# Designing a nanobody against a bacterial coiled-coil protein

The target is a bacterial coiled coil domain-containing protein, possibly a single domain of it.

Target sequence: MSEKEAYEKKLQAQLDEWNSEIDKLKAKADKAEADAQLEYYQQIDALREKQEKSNQKLDELKSASDDAWKDLKTGIDSALDSLGRSLESAKSRFK

Starting nanobody, numbered sequentially rather than by an antibody scheme: QVKLEESGGGSVQAGGSLRLSCAASGHTSDIIRMGWFRQVPGKEREGVARIFPKVGATWYADSVRDRFTISQDNAKNTVYLQMNSLKLEDTAIYYCTLVDLLYSYSRGGGIVWGQGTQVTVSS

Co-folded model of the target and the binder:
Amino acid sequence: MSEKEAYEKKLQAQLDEWNSEIDKLKAKADKAEADAQLEYYQQIDALREKQEKSNQKLDELKSASDDAWKDLKTGIDSALDSLGRSLESAKSRFK
Amino acid sequence: QVKLEESGGGSVQAGGSLRLSCAASGHTSDIIRMGWFRQVPGKEREGVARIFPKVGATWYADSVRDRFTISQDNAKNTVYLQMNSLKLEDTAIYYCTLVDLLYSYSRGGGIVWGQGTQVTVSS
């Protein structure tokens, strides 16, 4: 397994784990009081937008050549850090 | 698999109106948000209007507030964007979007995008 393939699998596993966490937040939003539901759905919508950006970065990585893929690493790490921080913020705000 | 089909785009003079439609087809079991984004070539996409079906709330970008209205049909599989008092700056490709949790074959879920419909406003 190449260094690139190992990095790809690590990213995919992280994104899969976070997708499961977002699904749990949706379940909390569905059970929330009416006055909180709008904010919770808005947070989930924002998380889905960040997820899409992260998946696009992973797709770019998968398409990159062996010599070019490391140039993408900073942007990928930044996108995942942003999603991870936003997910942790959302988890602390959902009751 | 969910697909979005937009219609209603076209050309109109400034001050005129257009109505966009977007029909969702396929298995849609848990829609969180439908809405419209637009993109001017060479610029990033921007959100225009959103509707959250479970709570019936809407959101609008400041640039379109009071001119655009998002709505949906009784079955909640079709959304509309009524665009009034159109300006030259409203010229863009308009994309219907949908957020749903159940993309079991998808690598982490995401946003479903339509193919886009061109809106051109002329003086």

All structures and outcomes here are computed predictions, not measurements.

## CDR2 and the far end of CDR3

The first design puts F52Y/G108R/G109D into the binder and is flagged for a predicted affinity gain. In CDR2, F52 lies against the target's L38, Y41, Q42 and D45. Tyrosine keeps that packing and, having a hydroxyl, adds a hydrogen bond to D45.

In CDR3, both glycines only graze the target. R108 now rests on target N55 and forms a salt bridge with D59. Binder D109 makes a backbone hydrogen bond to target R48 and packs against Q51 and E52, despite sharing E52's negative charge. Any of these swaps could be responsible for the gain. All are carried into the template, the best design so far, on which new swaps are made.

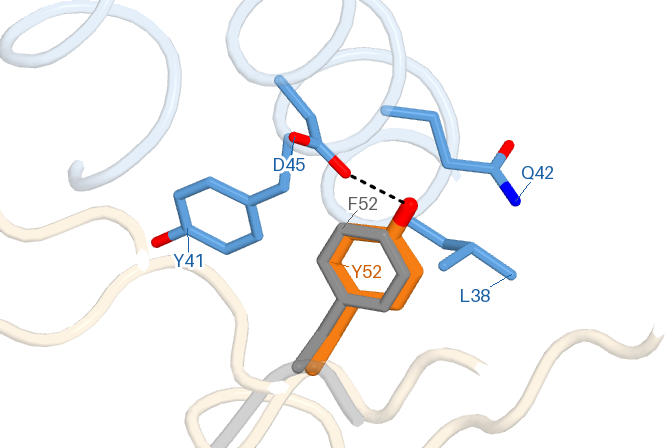
F52Y beside target L38, Y41, Q42 and D45, with the old side chain gray, the new one orange and target residues blue. In every panel, a dashed line is a polar contact in that particular model; only those that persist from model to model count as bonds in the text.

## Around target K26, Y41 and R48

For binding to the target, D30H/I32Q/L101M is predicted to be strongly detrimental. In CDR1, binder D30 pairs with target K26, whereas the mostly neutral histidine finds no lasting partner. Binder I32 touches target K26 and Y41, and glutamine keeps only Y41. In CDR3, M101 trades leucine's packing against target K26 for a backbone hydrogen bond.

Binder K54 also loses its hold on target D30 and Y41. New contacts from binder Y105 to target I22 and D23 apparently cannot compensate, and the template stays.

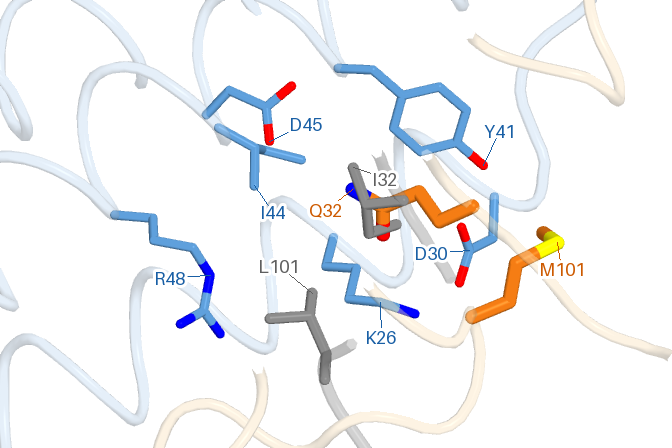
I32Q and L101M with target K26, D30, Y41, I44, D45 and R48.

With I32S/S104Q, modelled binding drops sharply. The binder can no longer be placed reliably on the target, so there are no new contacts to read. In the template, I32 lies against target K26 and Y41, while S104 in CDR3 only brushes target N19. Shrinking the nonpolar isoleucine is the likelier cause, though neither swap is tested alone. Both are dropped.

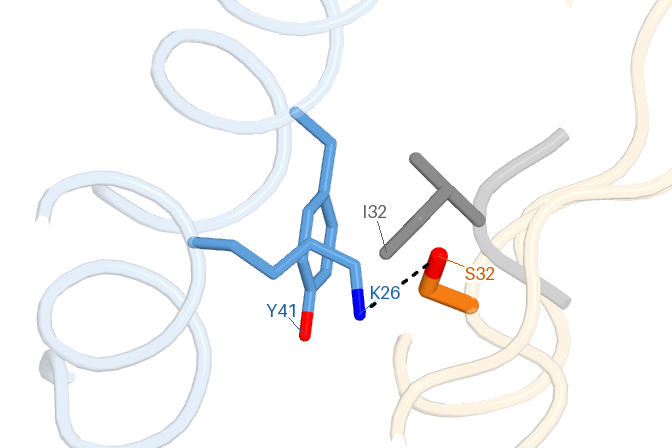
I32S with target K26 and Y41.

If the binder takes on V99L, its engagement with the target is expected to be impaired. Valine at this CDR3 position sits against target R48, and the longer leucine reaches D45 as well. Elsewhere, however, binder K54 loses its salt bridge to target D30, and binder R108 comes near the similarly charged target K62. These distant costs may outweigh the local gain. The template keeps valine.

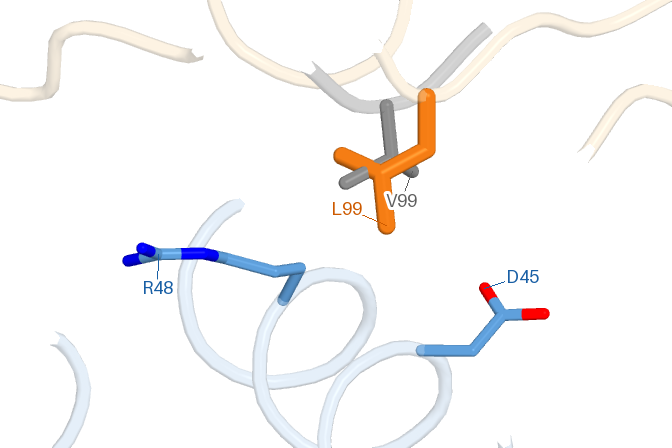
V99L with target D45 and R48.

Upon L101G, the complex is predicted to form more readily. Leucine in CDR3 packs against target K26, while glycine merely skims K26 and R48, so the contacts do not explain the gain. Removing the side chain may relieve crowding or let the loop adopt a more comfortable backbone shape. G101 joins the template.

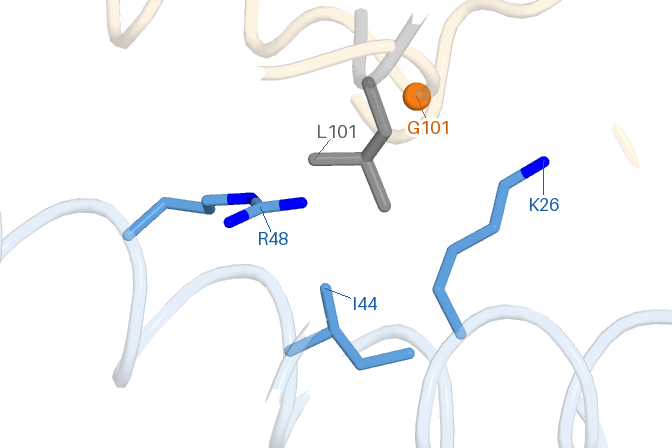
L101G with target K26, I44 and R48.

The CDR3 pair V99L/Y103I is flagged for a computed gain in affinity. L99 again spans target D45 and R48. Binder Y103 had rested on target N19, and isoleucine makes only glancing contact with D23. Further along the loop, R108 gains packing with target N55 and D109 with target Q51, although D109 also nears the negative E52.

V99L alone was unfavorable on the earlier template, so the difference may come from Y103I, from the glycine now at 101, or from both. A swap has to be judged together with its neighbors. L99 and I103 enter the template.

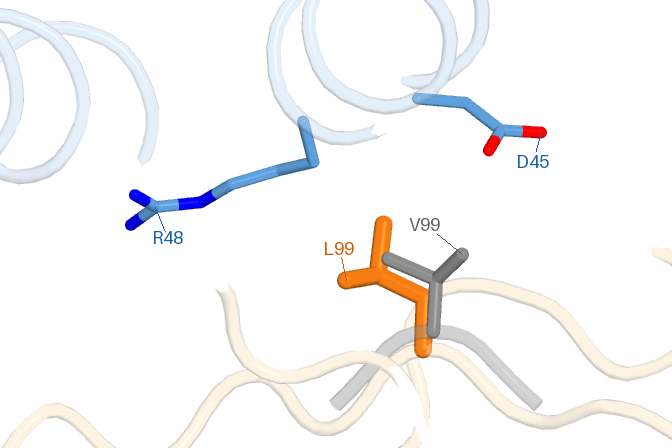
V99L beside target D45 and R48.

## The charged and aromatic contacts of CDR1 and CDR2

For target binding, R50N is predicted to be highly detrimental. R50 in CDR2 forms salt bridges with target D45 and E49, acids about one helical turn apart. Asparagine is short and neutral, and scarcely reaches D45. The binder shifts on the target, and its Y52 stops packing against D45. This acidic patch seems to need arginine's charge and reach, so R50 stays.

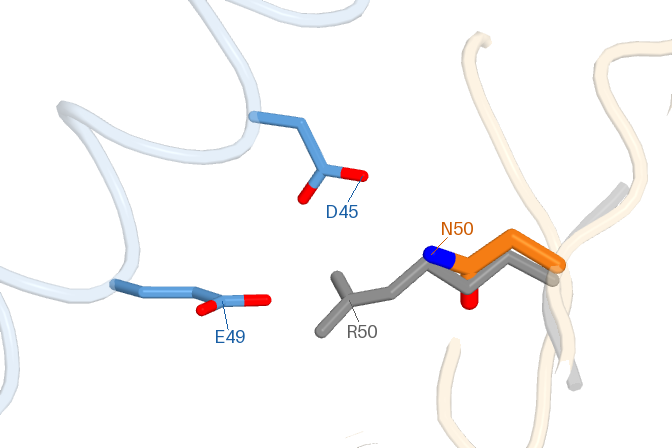
R50N with target D45 and E49.

When D30I is tried, binding falls steeply in the model. Isoleucine cannot replace the salt bridge from binder D30 to target K26, and it hardly meets target Y41. The swap does remove a negative charge near the target's own D30, but binder K54 loses its bridge to that residue, and binder R33 loses its bridge to target E49. The aspartate may help align a wider network of charges, and it is retained.

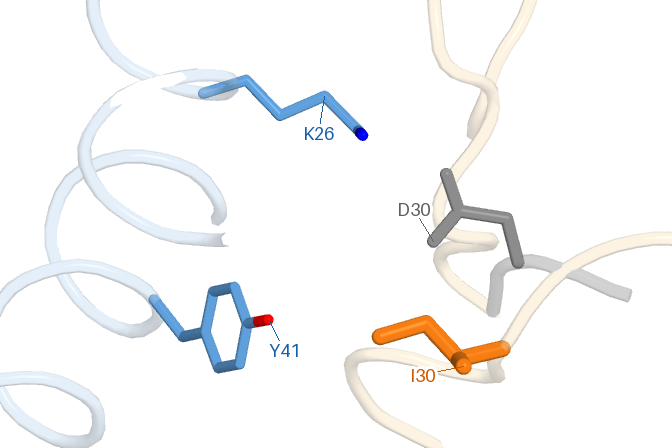
Binder D30I with target K26 and Y41.

If the binder takes on Y52S, its engagement is expected to be severely impaired. The tyrosine covers target L38, Y41, Q42 and D45, and with serine no dependable binding arrangement emerges. Serine still has a hydroxyl, but lacks the ring that supplies both a broad packing surface and the reach to D45. That ring appears central to the interface, and the template keeps it.

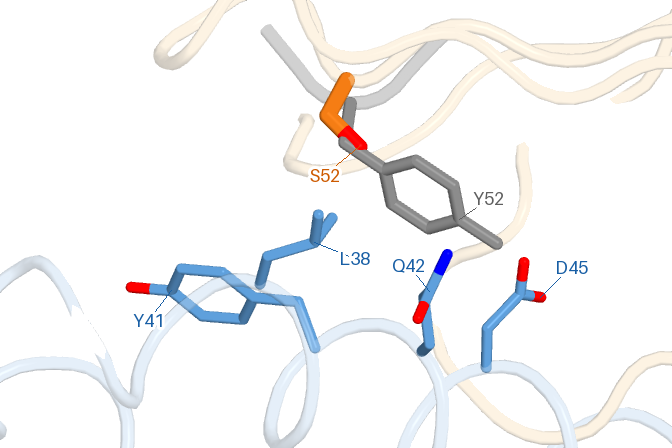
Y52S laid onto the earlier design's pose, with target L38, Y41, Q42 and D45.

## Along the target helix from Q37 to D59

Upon R108G/I111L in CDR3, the complex is predicted to form less readily. Glycine gives up arginine's contacts with target Q51 and N55 and its salt bridge to D59. Binder I111 lies across target R48, E49 and E52, while the differently branched leucine meets only E52. Binder D109 also comes away from target Q51 and E52. Some like-charge pairings disappear, but the thinner contact along the helix probably matters more. Neither swap is kept.

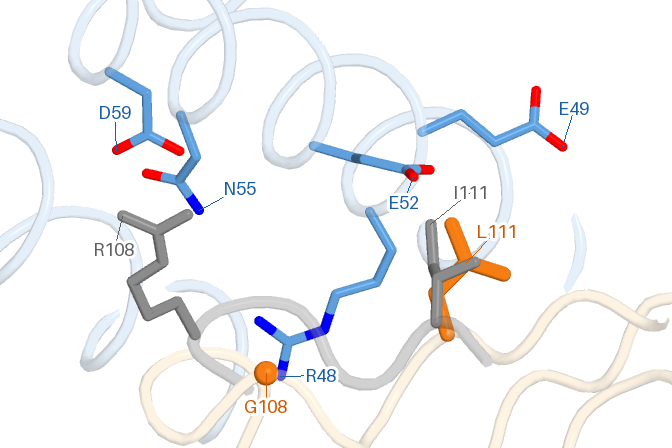
I111L and R108G with target R48, E49, E52, N55 and D59.

R50F is flagged for a large predicted affinity loss. Phenylalanine makes no stable contact where arginine bridged to target D45 and E49. Binder R33 also loses its bridge to E49, and binder Y52 its packing with D45. A small polar residue and a large aromatic one have now both fared badly here, which suggests that bulk is no substitute for positive charge. The template is unchanged.

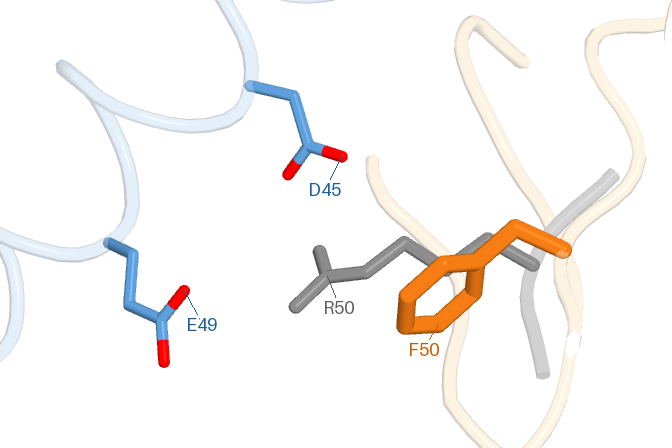
R50F with target D45 and E49.

For binding, D30E/V55M/A57V is computed to be very detrimental. Glutamate keeps the charge of binder D30, yet loses the salt bridge to target K26. As with histidine and isoleucine here, binder K54 also parts from target D30.

In CDR2, V55 fits against target Q37, L38 and Y41, whereas methionine retains only L38. Binder V57 touches L38 just as alanine did. Every swap adds size, perhaps too much for a close fit, but their effects cannot be separated. None goes forward.

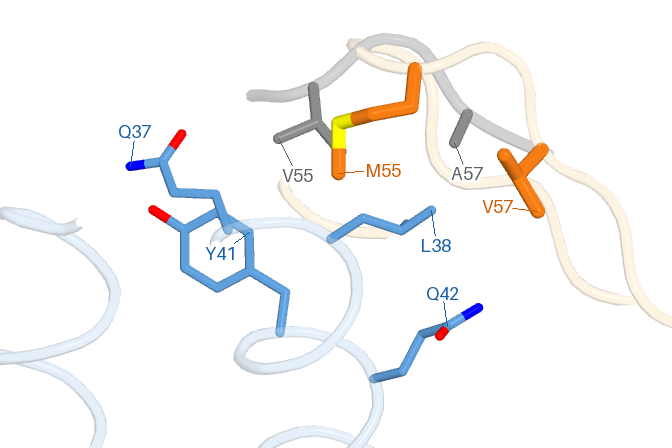
V55M and A57V with target Q37, L38, Y41 and Q42.

With R33Y in CDR1, modelled binding drops a long way. Tyrosine still packs against target D45 but cannot make arginine's salt bridges to D45 and E49. Binder Y52 loses packing with D45 too, as does binder D109 with target Q51. As at position 50, the acidic patch seems to call for a positive partner, and R33 remains.

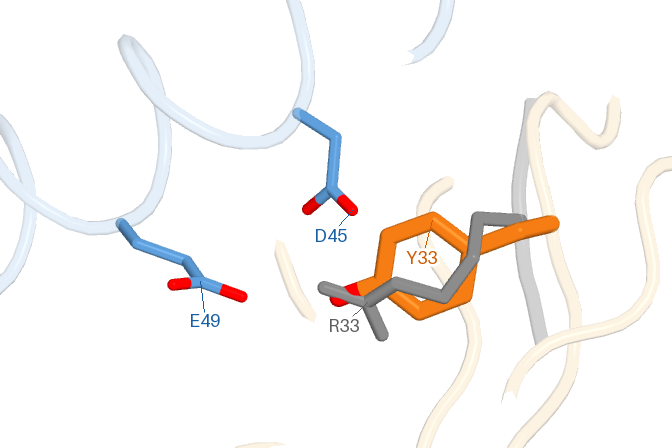
R33Y with target D45 and E49.

## CDR3 and its CDR2 partners

If the binder takes on I103L, its engagement is expected to be roughly preserved. Isoleucine only brushes target D23, and leucine settles against it. A nonpolar side chain offers little to a carboxylate, which may be why the closer contact brings no clear benefit. The template keeps I103.

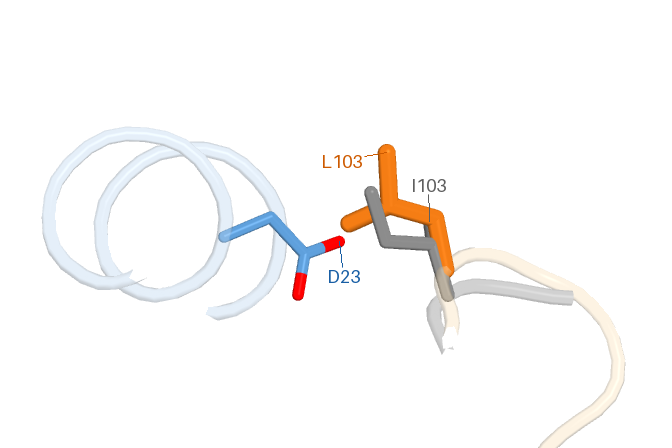
I103L with target D23.

Upon K54E/L99D/I111R, the complex is predicted to form far less readily. Reversing the charge at binder position 54 keeps the packing with target Y41 but breaks the bridge to target D30. Binder D99 gains a salt bridge to target R48, at the price of leucine's packing and a close approach to the acidic D45. Binder R111 abandons isoleucine's packing and puts a positive charge beside target R48.

The binder shifts, and its D30 and I32 both lose target K26. Where target acids and bases lie side by side, a new charge can attract one and repel the next. These swaps are discarded.

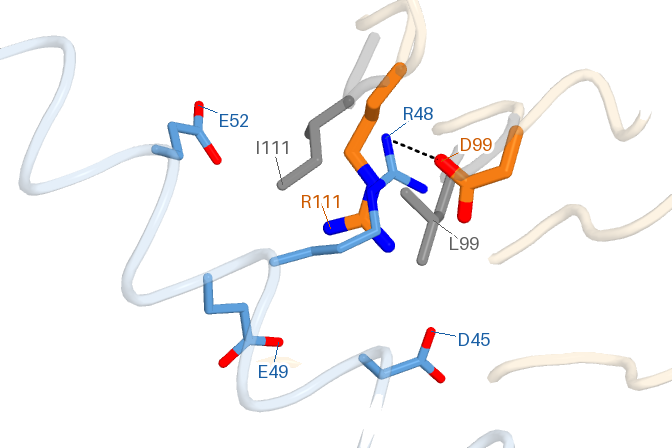
I111R and L99D with target D45, R48, E49 and E52.

Y52H/I103A/R108Q is flagged for a large computed loss of affinity. No trustworthy placement of the binder results, so only the old contacts can guide us. Histidine offers a smaller, more polar ring to the patch around target L38 and Y41. Glutamine lacks the charge that paired R108 with target D59, while I103 had little contact to lose. The resemblance to Y52S points toward position 52 without proving it responsible. The template stands.

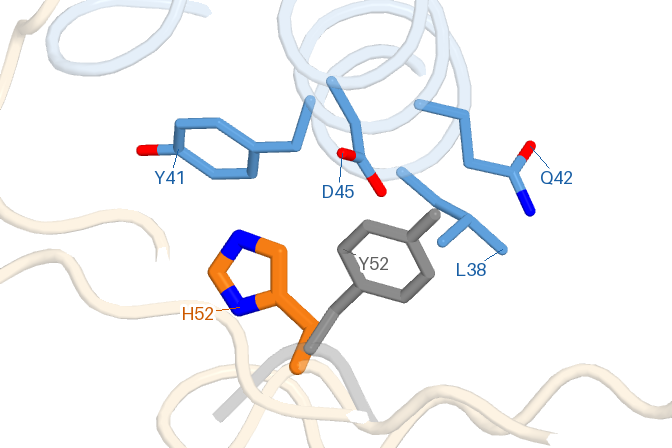
Y52H laid onto the earlier design's pose, with target L38, Y41, Q42 and D45.

## The whole interface

The best design overall carries F52Y/V99L/L101G/Y103I/G108R/G109D. It is predicted to bind far better than the starting nanobody, and its interface is modelled with confidence.

Final sequence: QVKLEESGGGSVQAGGSLRLSCAASGHTSDIIRMGWFRQVPGKEREGVARIYPKVGATWYADSVRDRFTISQDNAKNTVYLQMNSLKLEDTAIYYCTLLDGLISYSRRDGIVWGQGTQVTVSS

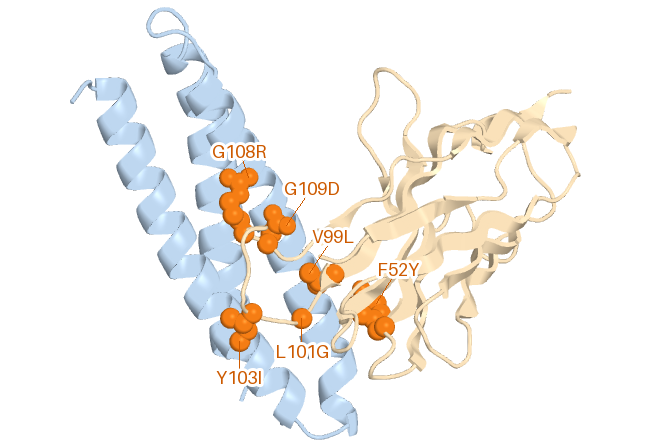
The final complex, with the target pale blue, the binder pale orange and side chains that differ from the start as orange spheres.

The predictions favor arginines at binder positions 33 and 50, facing target D45 and E49, and a large aromatic ring at 52, where tyrosine can also hydrogen-bond to D45. They favor aspartate at binder position 30, opposite target K26. Less directly, from combined swaps, they support binder K54 opposite target D30, and nonpolar I32, V55 and A57 around target L38 and Y41.

In CDR3, the favored arrangement has glycine at 101, aliphatic side chains at 99 and 111 against target R48, and R108 reaching target D59, with D109 and framework W113 beside target E52. Position 103 accepts isoleucine or leucine. The predictions argue against neutralizing binder D30, R33 or R50, shrinking the ring at 52 and, more tentatively, putting charges where aliphatic side chains already fit the helix.